Editing a minibinder against an HTH lacI-type protein

The target was an HTH lacI-type domain-containing protein from Eubacteriales.

Target sequence: MATLKELAAYTNLSIATISRILNNDPTMVASEDTRRRVLEAAGALGYKKHNKGKVSAVLRFGVAEMLTPAEQLEDPFYLYLKNFVAQECMEQKIDLIPLLRDGESFTCPYPLPLNGIIAIGIFTRTQIEALHQLSDTLVFVDSSPDEARSDSVVINYRLGIEHALDHLFSLGHRQIGFVGPADKLDDWKQPAPEVRRQLFIHFMSARNDYDSSFLIDVPTNAALTERAVTEHLRQGKPLPTAFLTANEENAIGTVRALKAAGLSIPQDVSIISFNDTPLSELMEPPLTSISTRVQEMSSIAVHLLTERSSSTGYLRDIPVKLIVPPTLVVRASTAAPPVGSASDDMIEMQDD

Starting binder sequence: MSKEEKKKLVEEFIQELSDFRENSPGKGLNKNEKQIKVIIKLARKLKLDSKLRKATFLFFIFTQLGDSENAEKLYEYLEKKVKETL

Folding the sequences together gives this model.
Amino acid sequence: MATLKELAAYTNLSIATISRILNNDPTMVASEDTRRRVLEAAGALGYKKHNKGKVSAVLRFGVAEMLTPAEQLEDPFYLYLKNFVAQECMEQKIDLIPLLRDGESFTCPYPLPLNGIIAIGIFTRTQIEALHQLSDTLVFVDSSPDEARSDSVVINYRLGIEHALDHLFSLGHRQIGFVGPADKLDDWKQPAPEVRRQLFIHFMSARNDYDSSFLIDVPTNAALTERAVTEHLRQGKPLPTAFLTANEENAIGTVRALKAAGLSIPQDVSIISFNDTPLSELMEPPLTSISTRVQEMSSIAVHLLTERSSSTGYLRDIPVKLIVPPTLVVRASTAAPPVGSASDDMIEMQDD
Amino acid sequence: MSKEEKKKLVEEFIQELSDFRENSPGKGLNKNEKQIKVIIKLARKLKLDSKLRKATFLFFIFTQLGDSENAEKLYEYLEKKVKETL
Repeated sequence: MATLKELAAYTNLSIATISRILNNDPTMVASEDTRRRVLEAAGALGYKKHNKGKVSAVLRFGVAEMLTPAEQLEDPFYLYLKNFVAQECMEQKIDLIPLLRDGESFTCPYPLPLNGIIAIGIFTRTQIEALHQLSDTLVFVDSSPDEARSDSVVINYRLGIEHALDHLFSLGHRQIGFVGPADKLDDWKQPAPEVRRQLFIHFMSARNDYDSSFLIDVPTNAALTERAVTEHLRQGKPLPTAFLTANEENAIGTVRALKAAGLSIPQDVSIISFNDTPLSELMEPPLTSISTRVQEMSSIAVHLLTERSSSTGYLRDIPVKLIVPPTLVVRASTAAPPVGSASDDMIEMQDD
Repeated sequence: MSKEEKKKLVEEFIQELSDFRENSPGKGLNKNEKQIKVIIKLARKLKLDSKLRKATFLFFIFTQLGDSENAEKLYEYLEKKVKETL
């Protein structure tokens, strides 16, 4: 185990300078190169700080992510969410340190204590326990797997589905479909039914408008969705006047398949989606979307973790789960259903 | 759109990406909203395909996170592919 003296010899810096850098002393003036050299030396020499509980002047949070970088390119929602977590930490002058994932374990790349961990997404039970080895204080974002010990911040999916369907009903739609996964992983990465799909079926059934032929079960992947919607059309199945898609990847694939079939959006088929990242506005047409309020979720998560990591002020001794309400953002991908559907050709009773 | 109008839009789009790359790291997506909306408007005027729209979105995120390696890869990809539409 390396000592401060060994670090000083290795870096050619004073023990005082090294100690201040390693303790994240806000009064220390050091170049970024000097800070990097000290942190790298600590890792290389296996330095481990012996003083437990020494209070840092600046909070230091780890961030753990469920997805690998390659997986995030496939479905970048958590990368987008992490952007707001990083922004909030920067504004609050909190050091945010990405944790390194190795299978079921996590490591902090620096030998410095963490004041807490922000866990984005879902994790196995083994991974959750591994995160607790790095810090007693966790907040989960977009999952709630550890409610007896840890805070969590999640979106109100029920309210989101209601907002989406109410918008389509107000435009006159009745024949509405869903595009997205039938199954998803739960908060512990175990197979479970996909919540948005279940809620869609529930609300449509309650109105006697549910038609299982308008479900298109496909993972959240644009290319797979395009193939699935194309096959649905090729089979000659009745087409709904609107689709709710589980996320923007499903929306992209749906739009591509409908356009390839010669259909116009929203004139022939309306599309509404979830997440409302900048990708929703980049689409053609721009997507009507349910905003999952990722900026607010991120700000709340950082605030909760700061409260639990501080020894000052009000002390909360129970974990809480905060459920953030989504909002509807109306753009150009939704409109009234087309005239002349089979239901429109039924008996129309006019005044006699 | 005329060929000259499209060329001007392509040059404007690439310039806005370059300016964003240089001026935006560390500020966050909400703080750069005006610049992001300009880039989005240009992308829609150019009728970029879904792959290029996703690349534009990823470029915003990686630039803001300070991931200069991925941001530069996406900038070069976008510059090349958008110029090829001329």

Every structure and outcome described here was predicted by a model, and none was measured in an experiment.

In the first round, with Asn30→Leu in a binder loop, predicted binding stayed put. Asn30 had donated or accepted a hydrogen bond at target Gln87 and rested against Gln295. Leucine lay against target Phe84, Gln87 and Gln295 and bonded to Gln87 through its backbone. The added nonpolar contact may simply have offset the loss of the amide, and the starting design remained the current lead.

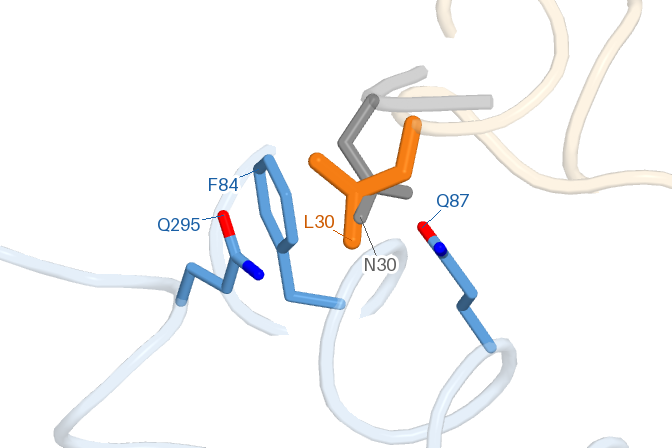
Binder Asn30→Leu, with the old side chain in gray, the new one in orange, and target Phe84, Gln87 and Gln295 in blue. These views use one predicted model apiece and draw its polar contacts as dashes; only those that persist from model to model count as bonds in the text.

Engineered into helix 3 of the current lead, Gln64→Ala tightened predicted binding and was kept. Both glutamine and alanine only grazed target Asn83, while binder Lys54 lost a hydrogen bond to the backbone of target Leu73, so the contacts did not explain the gain. One possibility is that alanine, which favors helices, steadied this part of the binder.

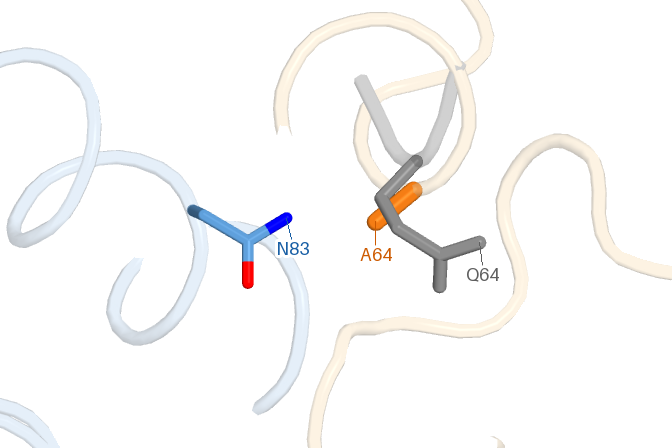
Binder Gln64→Ala beside target Asn83.

The Leu29→Asp variant was predicted to bind worse and was dropped. From the binder loop, Leu29 had nestled against target Tyr80, Asn83 and Phe84, with its backbone hydrogen-bonded to Gln87. Aspartate held on to none of these. A short, charged side chain is costly to withdraw from water, and it was probably a poor match for this largely aromatic patch.

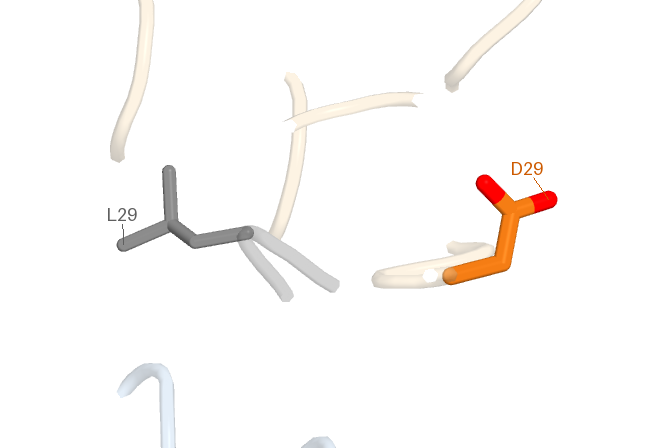
Binder Leu29→Asp, with the old binder laid onto the new pose and no target residue close enough to be drawn.

The binder with Leu9→Thr + Leu74→Tyr was a stronger predicted hit than the current lead, and both edits were carried forward. Position 9, in helix 1, had no lasting contact with the target in either form. In helix 4, Tyr74 just reached target Leu73, which the leucine had not engaged. Elsewhere, binder Lys54 regained its hydrogen bond to the backbone of target Leu73, and binder Thr56 settled against target Leu282. Since the edits arrived together, neither could be credited alone.

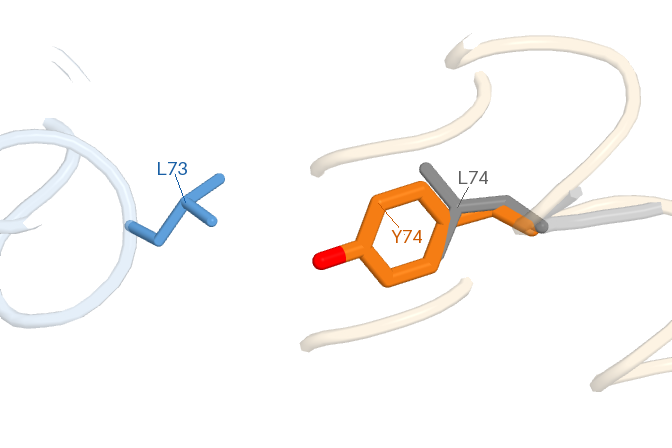
Binder Leu74→Tyr beside target Leu73.

With Ile40→Tyr, in binder helix 2, predicted binding went down sharply, and the edit was discarded. Isoleucine had sat against target Glu281 and Leu282; tyrosine kept both and also reached Pro278. Nearby, however, binder Arg44 left target Leu282 and Pro286 and hydrogen-bonded to the backbone of Glu281. In this version of the binder, the larger ring may have disturbed its neighbors at a cost greater than the extra contact repaid.

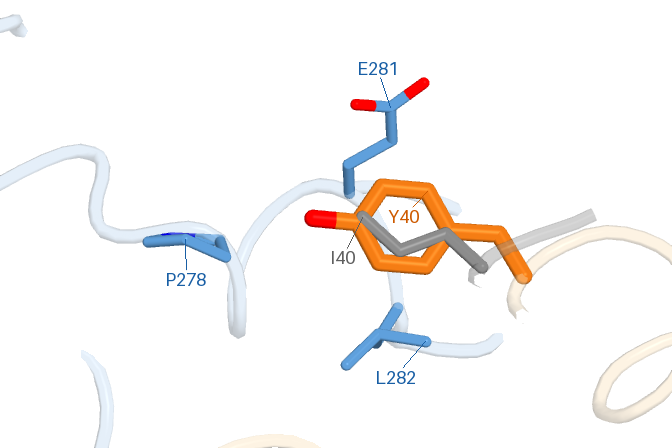
Binder Ile40→Tyr with target Pro278, Glu281 and Leu282.

Introduced at the same site in the current lead, Ile40→Lys greatly loosened modelled binding, so isoleucine stayed. Lysine still lay against target Glu281 and Leu282 and formed a salt bridge with Glu281, but binder Lys37 lost its own bridge to that glutamate. Binder Asn30 also gained contact with target Gln87. The salt bridge had thus only changed hands, and placing a charge beside the nonpolar target Leu282 may have been costly.

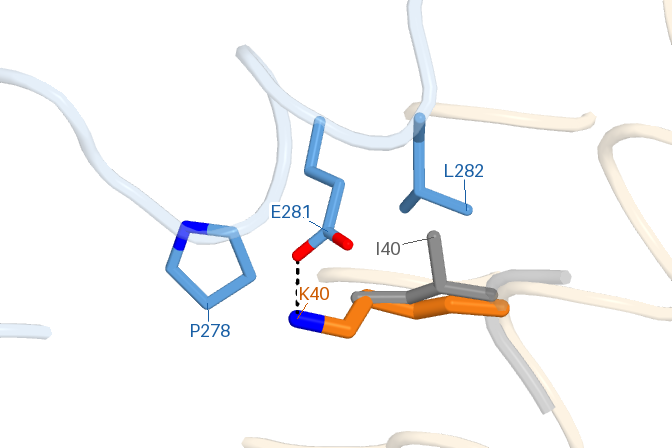
Binder Ile40→Lys with target Pro278, Glu281 and Leu282.

The Arg53→Ala variant was predicted to bind better and became the current lead. The arginine, in binder helix 3, had leaned on target Leu282 and Met283, whereas alanine touched only Leu282. Binder Ser50 gained contact with target Ile252, while binder Arg44 lost its contact with target Leu282 and its salt bridge to Glu284. That the design improved despite these losses suggested that a long, charged side chain had crowded this nonpolar patch, and that a methyl group let the helix sit more comfortably.

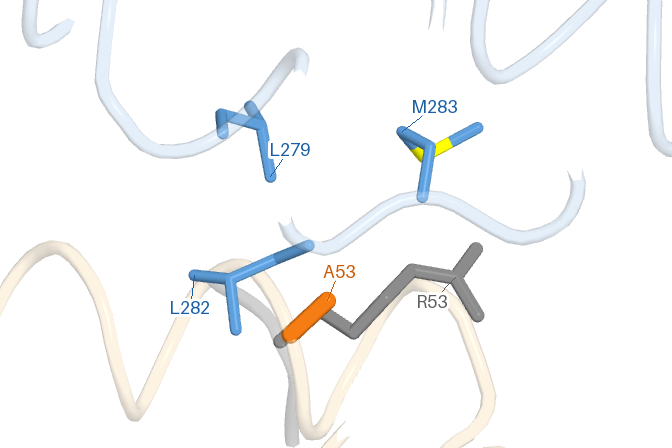
Binder Arg53→Ala with target Leu279, Leu282 and Met283.

The binder with Phe57→Met was, by prediction, a hit comparable to the current lead, which kept its phenylalanine. From the middle of helix 3, the ring had spanned target Pro76, Tyr80, Thr277, Pro278 and Leu279. Methionine retained Pro76, Pro278 and Leu279 but gave up the others. A flexible hydrophobic side chain apparently filled enough of this site to stand in for the ring.

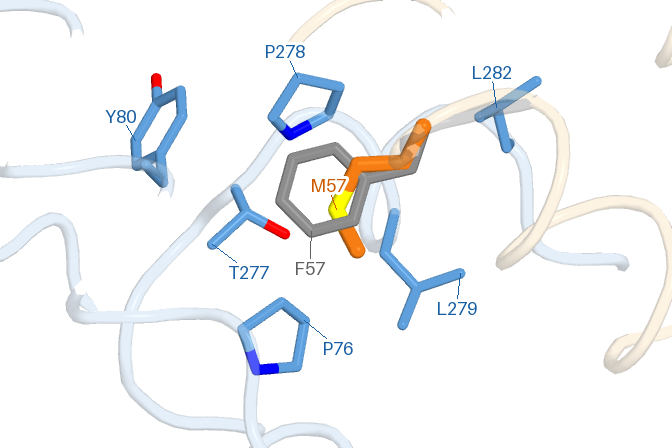
Binder Phe57→Met among target Pro76, Tyr80, Thr277, Pro278, Leu279 and Leu282.

With Lys37→Glu, in binder helix 2, computed binding held level, and the edit was not adopted. Reversing the charge removed the salt bridge to target Glu281 and left residue 37 without a regular partner on the target, while the backbone of binder Leu29 gained a hydrogen bond to target Asn83. The bridge was probably worth little, as is common where water competes for both charges, although the new bond could have masked a loss.

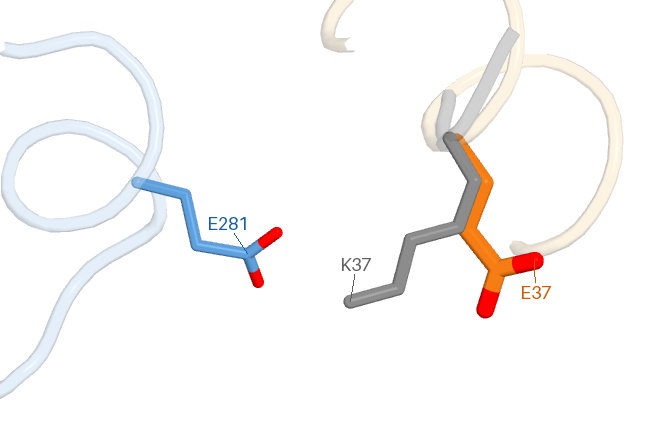
Binder Lys37→Glu beside target Glu281.

Built into the loop of the current lead, Leu29→Met preserved predicted binding but was not carried forward. Methionine stayed against target Tyr80 and Asn83, lost Phe84, and made backbone hydrogen bonds to Asn83 as well as Gln87. Set beside the aspartate result, this suggested that the site called for a sizeable nonpolar side chain without being strict about its shape.

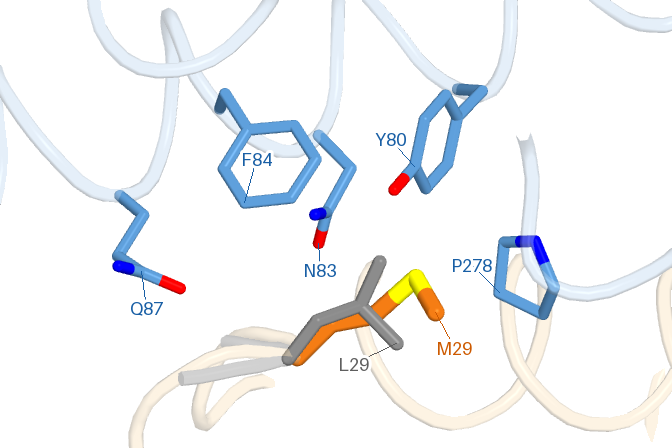
Binder Leu29→Met with target Tyr80, Asn83, Phe84, Gln87 and Pro278.

The Leu58→Ile + Phe62→Ile variant was predicted to bind far worse and was dropped. In helix 3 of the current lead, Leu58 had covered target Leu73 and Pro76, and Phe62 had covered target Leu73 and Leu79. The variant could not be placed reliably on the target, so its contacts were unknown. Isoleucine branches close to the backbone, suits a helix less well than leucine and lacks the reach of phenylalanine. Any of these might have spoiled the fit, and the round did not separate the two edits.

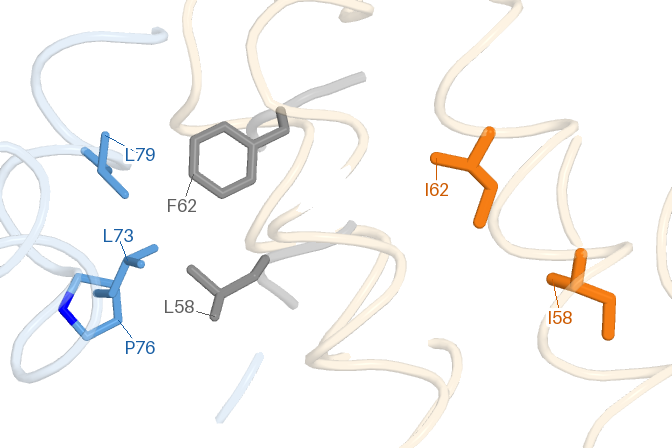
Binder Leu58→Ile + Phe62→Ile, with the variant laid onto the earlier design's pose beside target Leu73, Pro76 and Leu79.

The binder with Ala43→Ser, in helix 2, was a predicted hit on a par with the current lead, and alanine was retained. Either side chain only brushed target Leu282, so a small hydroxyl seemed easy to accommodate at this margin. Binder Arg44 recovered its contact with target Leu282 and its salt bridge to Glu284, with no evident benefit.

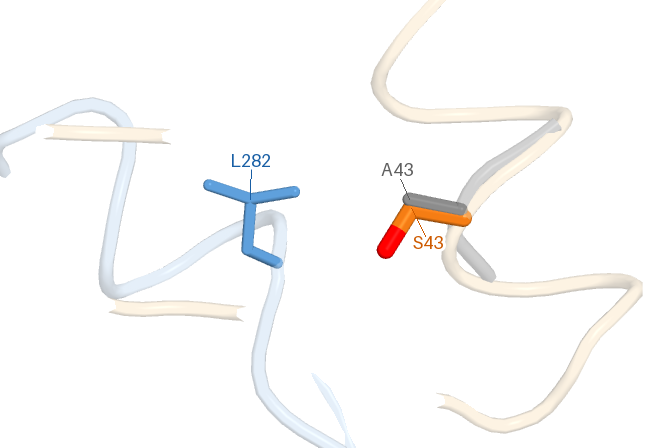
Binder Ala43→Ser beside target Leu282.

When Ile40→Tyr was tried again, now in a binder carrying Ala53, predicted binding stayed about where it was, and the edit was not kept. Tyrosine once more added target Pro278 to the contacts with Glu281 and Leu282. This time binder Arg44 formed a salt bridge with target Glu281 as binder Lys37 lost its own. Only Arg53→Ala distinguished this setting from the one in which tyrosine had fared so badly, so removing the arginine may have left room for the neighboring side chains to adjust. The effect of an edit evidently depended on its surroundings.

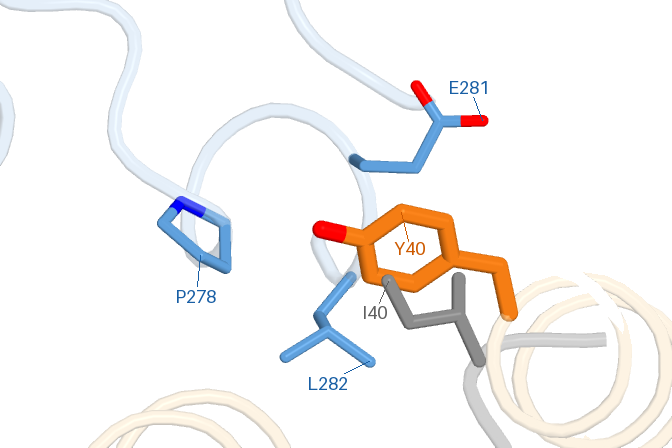
Binder Ile40→Tyr beside target Pro278, Glu281 and Leu282.

Placed in helix 4 of the current lead, Tyr74→Thr left modelled binding essentially unchanged, and tyrosine stayed. The faint contact with target Leu73 disappeared, while binder Arg44 again met target Leu282 and paired with Glu284. The ring therefore seemed dispensable at this stage, a further reason not to assign it the earlier gain from Leu9→Thr + Leu74→Tyr.

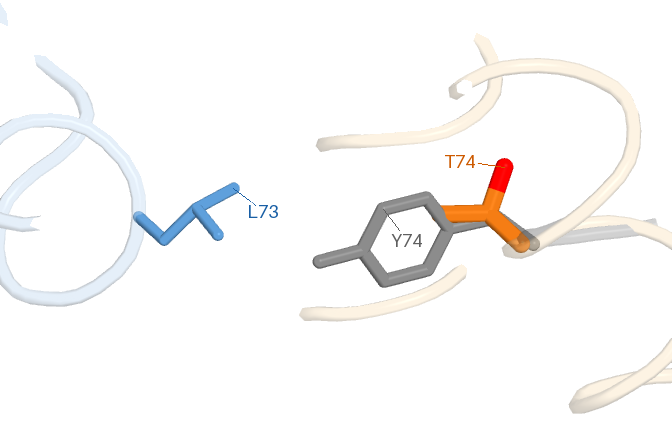
Binder Tyr74→Thr beside target Leu73.

The binder with Phe60→Ile, in helix 3, was predicted to be about as strong a hit as the current lead and did not replace it. Phenylalanine had only skimmed target Pro278 and Leu282, and isoleucine made no persistent contact. Binder Arg44 gained contact with target Leu282, binder Lys37 lost its bridge to target Glu281, and binder Leu58 drew away from target Pro76. The ring at position 60 appeared to be peripheral to recognition.

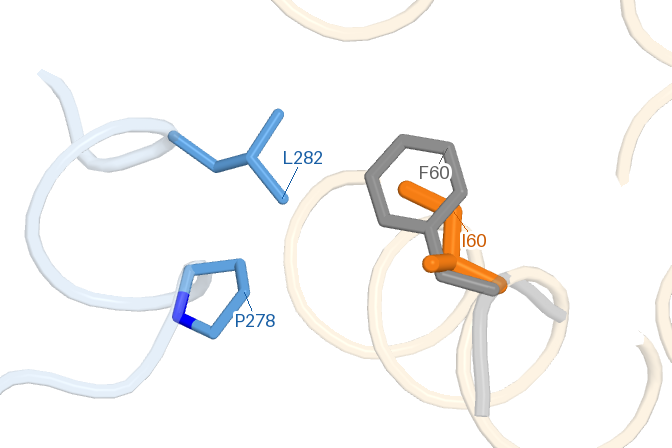
Binder Phe60→Ile with target Pro278 and Leu282.

The best design overall carried Leu9→Thr + Arg53→Ala + Gln64→Ala + Leu74→Tyr. It was predicted to bind far better than the starting design, and its interface was modelled with confidence.

Final binder sequence: MSKEEKKKTVEEFIQELSDFRENSPGKGLNKNEKQIKVIIKLARKLKLDSKLAKATFLFFIFTALGDSENAEKYYEYLEKKVKETL

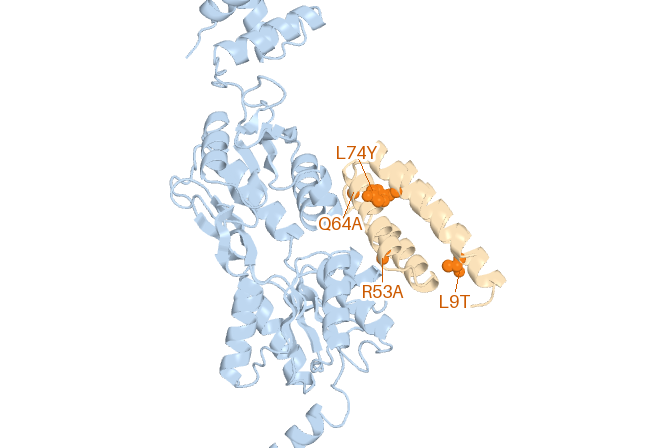
The whole final complex, with the target in pale blue, the binder in pale orange and the side chains that differ from the start as orange spheres.

Against this target, the predictions favored a well-fitted hydrophobic face on binder helix 3. Phe57, Leu58, Ile61 and Phe62 together covered target Leu73, Pro76, Leu79, Tyr80 and the stretch from Thr277 to Leu279, with methionine an acceptable alternative at binder position 57. In the binder loop, position 29 did best with leucine or methionine against target Tyr80 and Asn83. Binder Ile40, Ala53 and Thr56 gathered around target Leu282, where a small side chain at position 53 was preferred to arginine. Polar contacts came from binder Lys54, with target Glu249 and the backbone of Leu73 and Glu74, and from binder Ser50, with target Arg256, although neither binder residue was tested by an edit.

The predictions argued against aspartate at binder position 29, lysine at 40, tyrosine at 40 while Arg53 was present, and isoleucine at 58 and 62 together. The salt bridges of binder Lys37 and Arg44 could come and go with little predicted effect. On the whole, the predictions favored preserving the shape of the nonpolar contacts and keeping charged side chains out of positions 29, 40 and 53.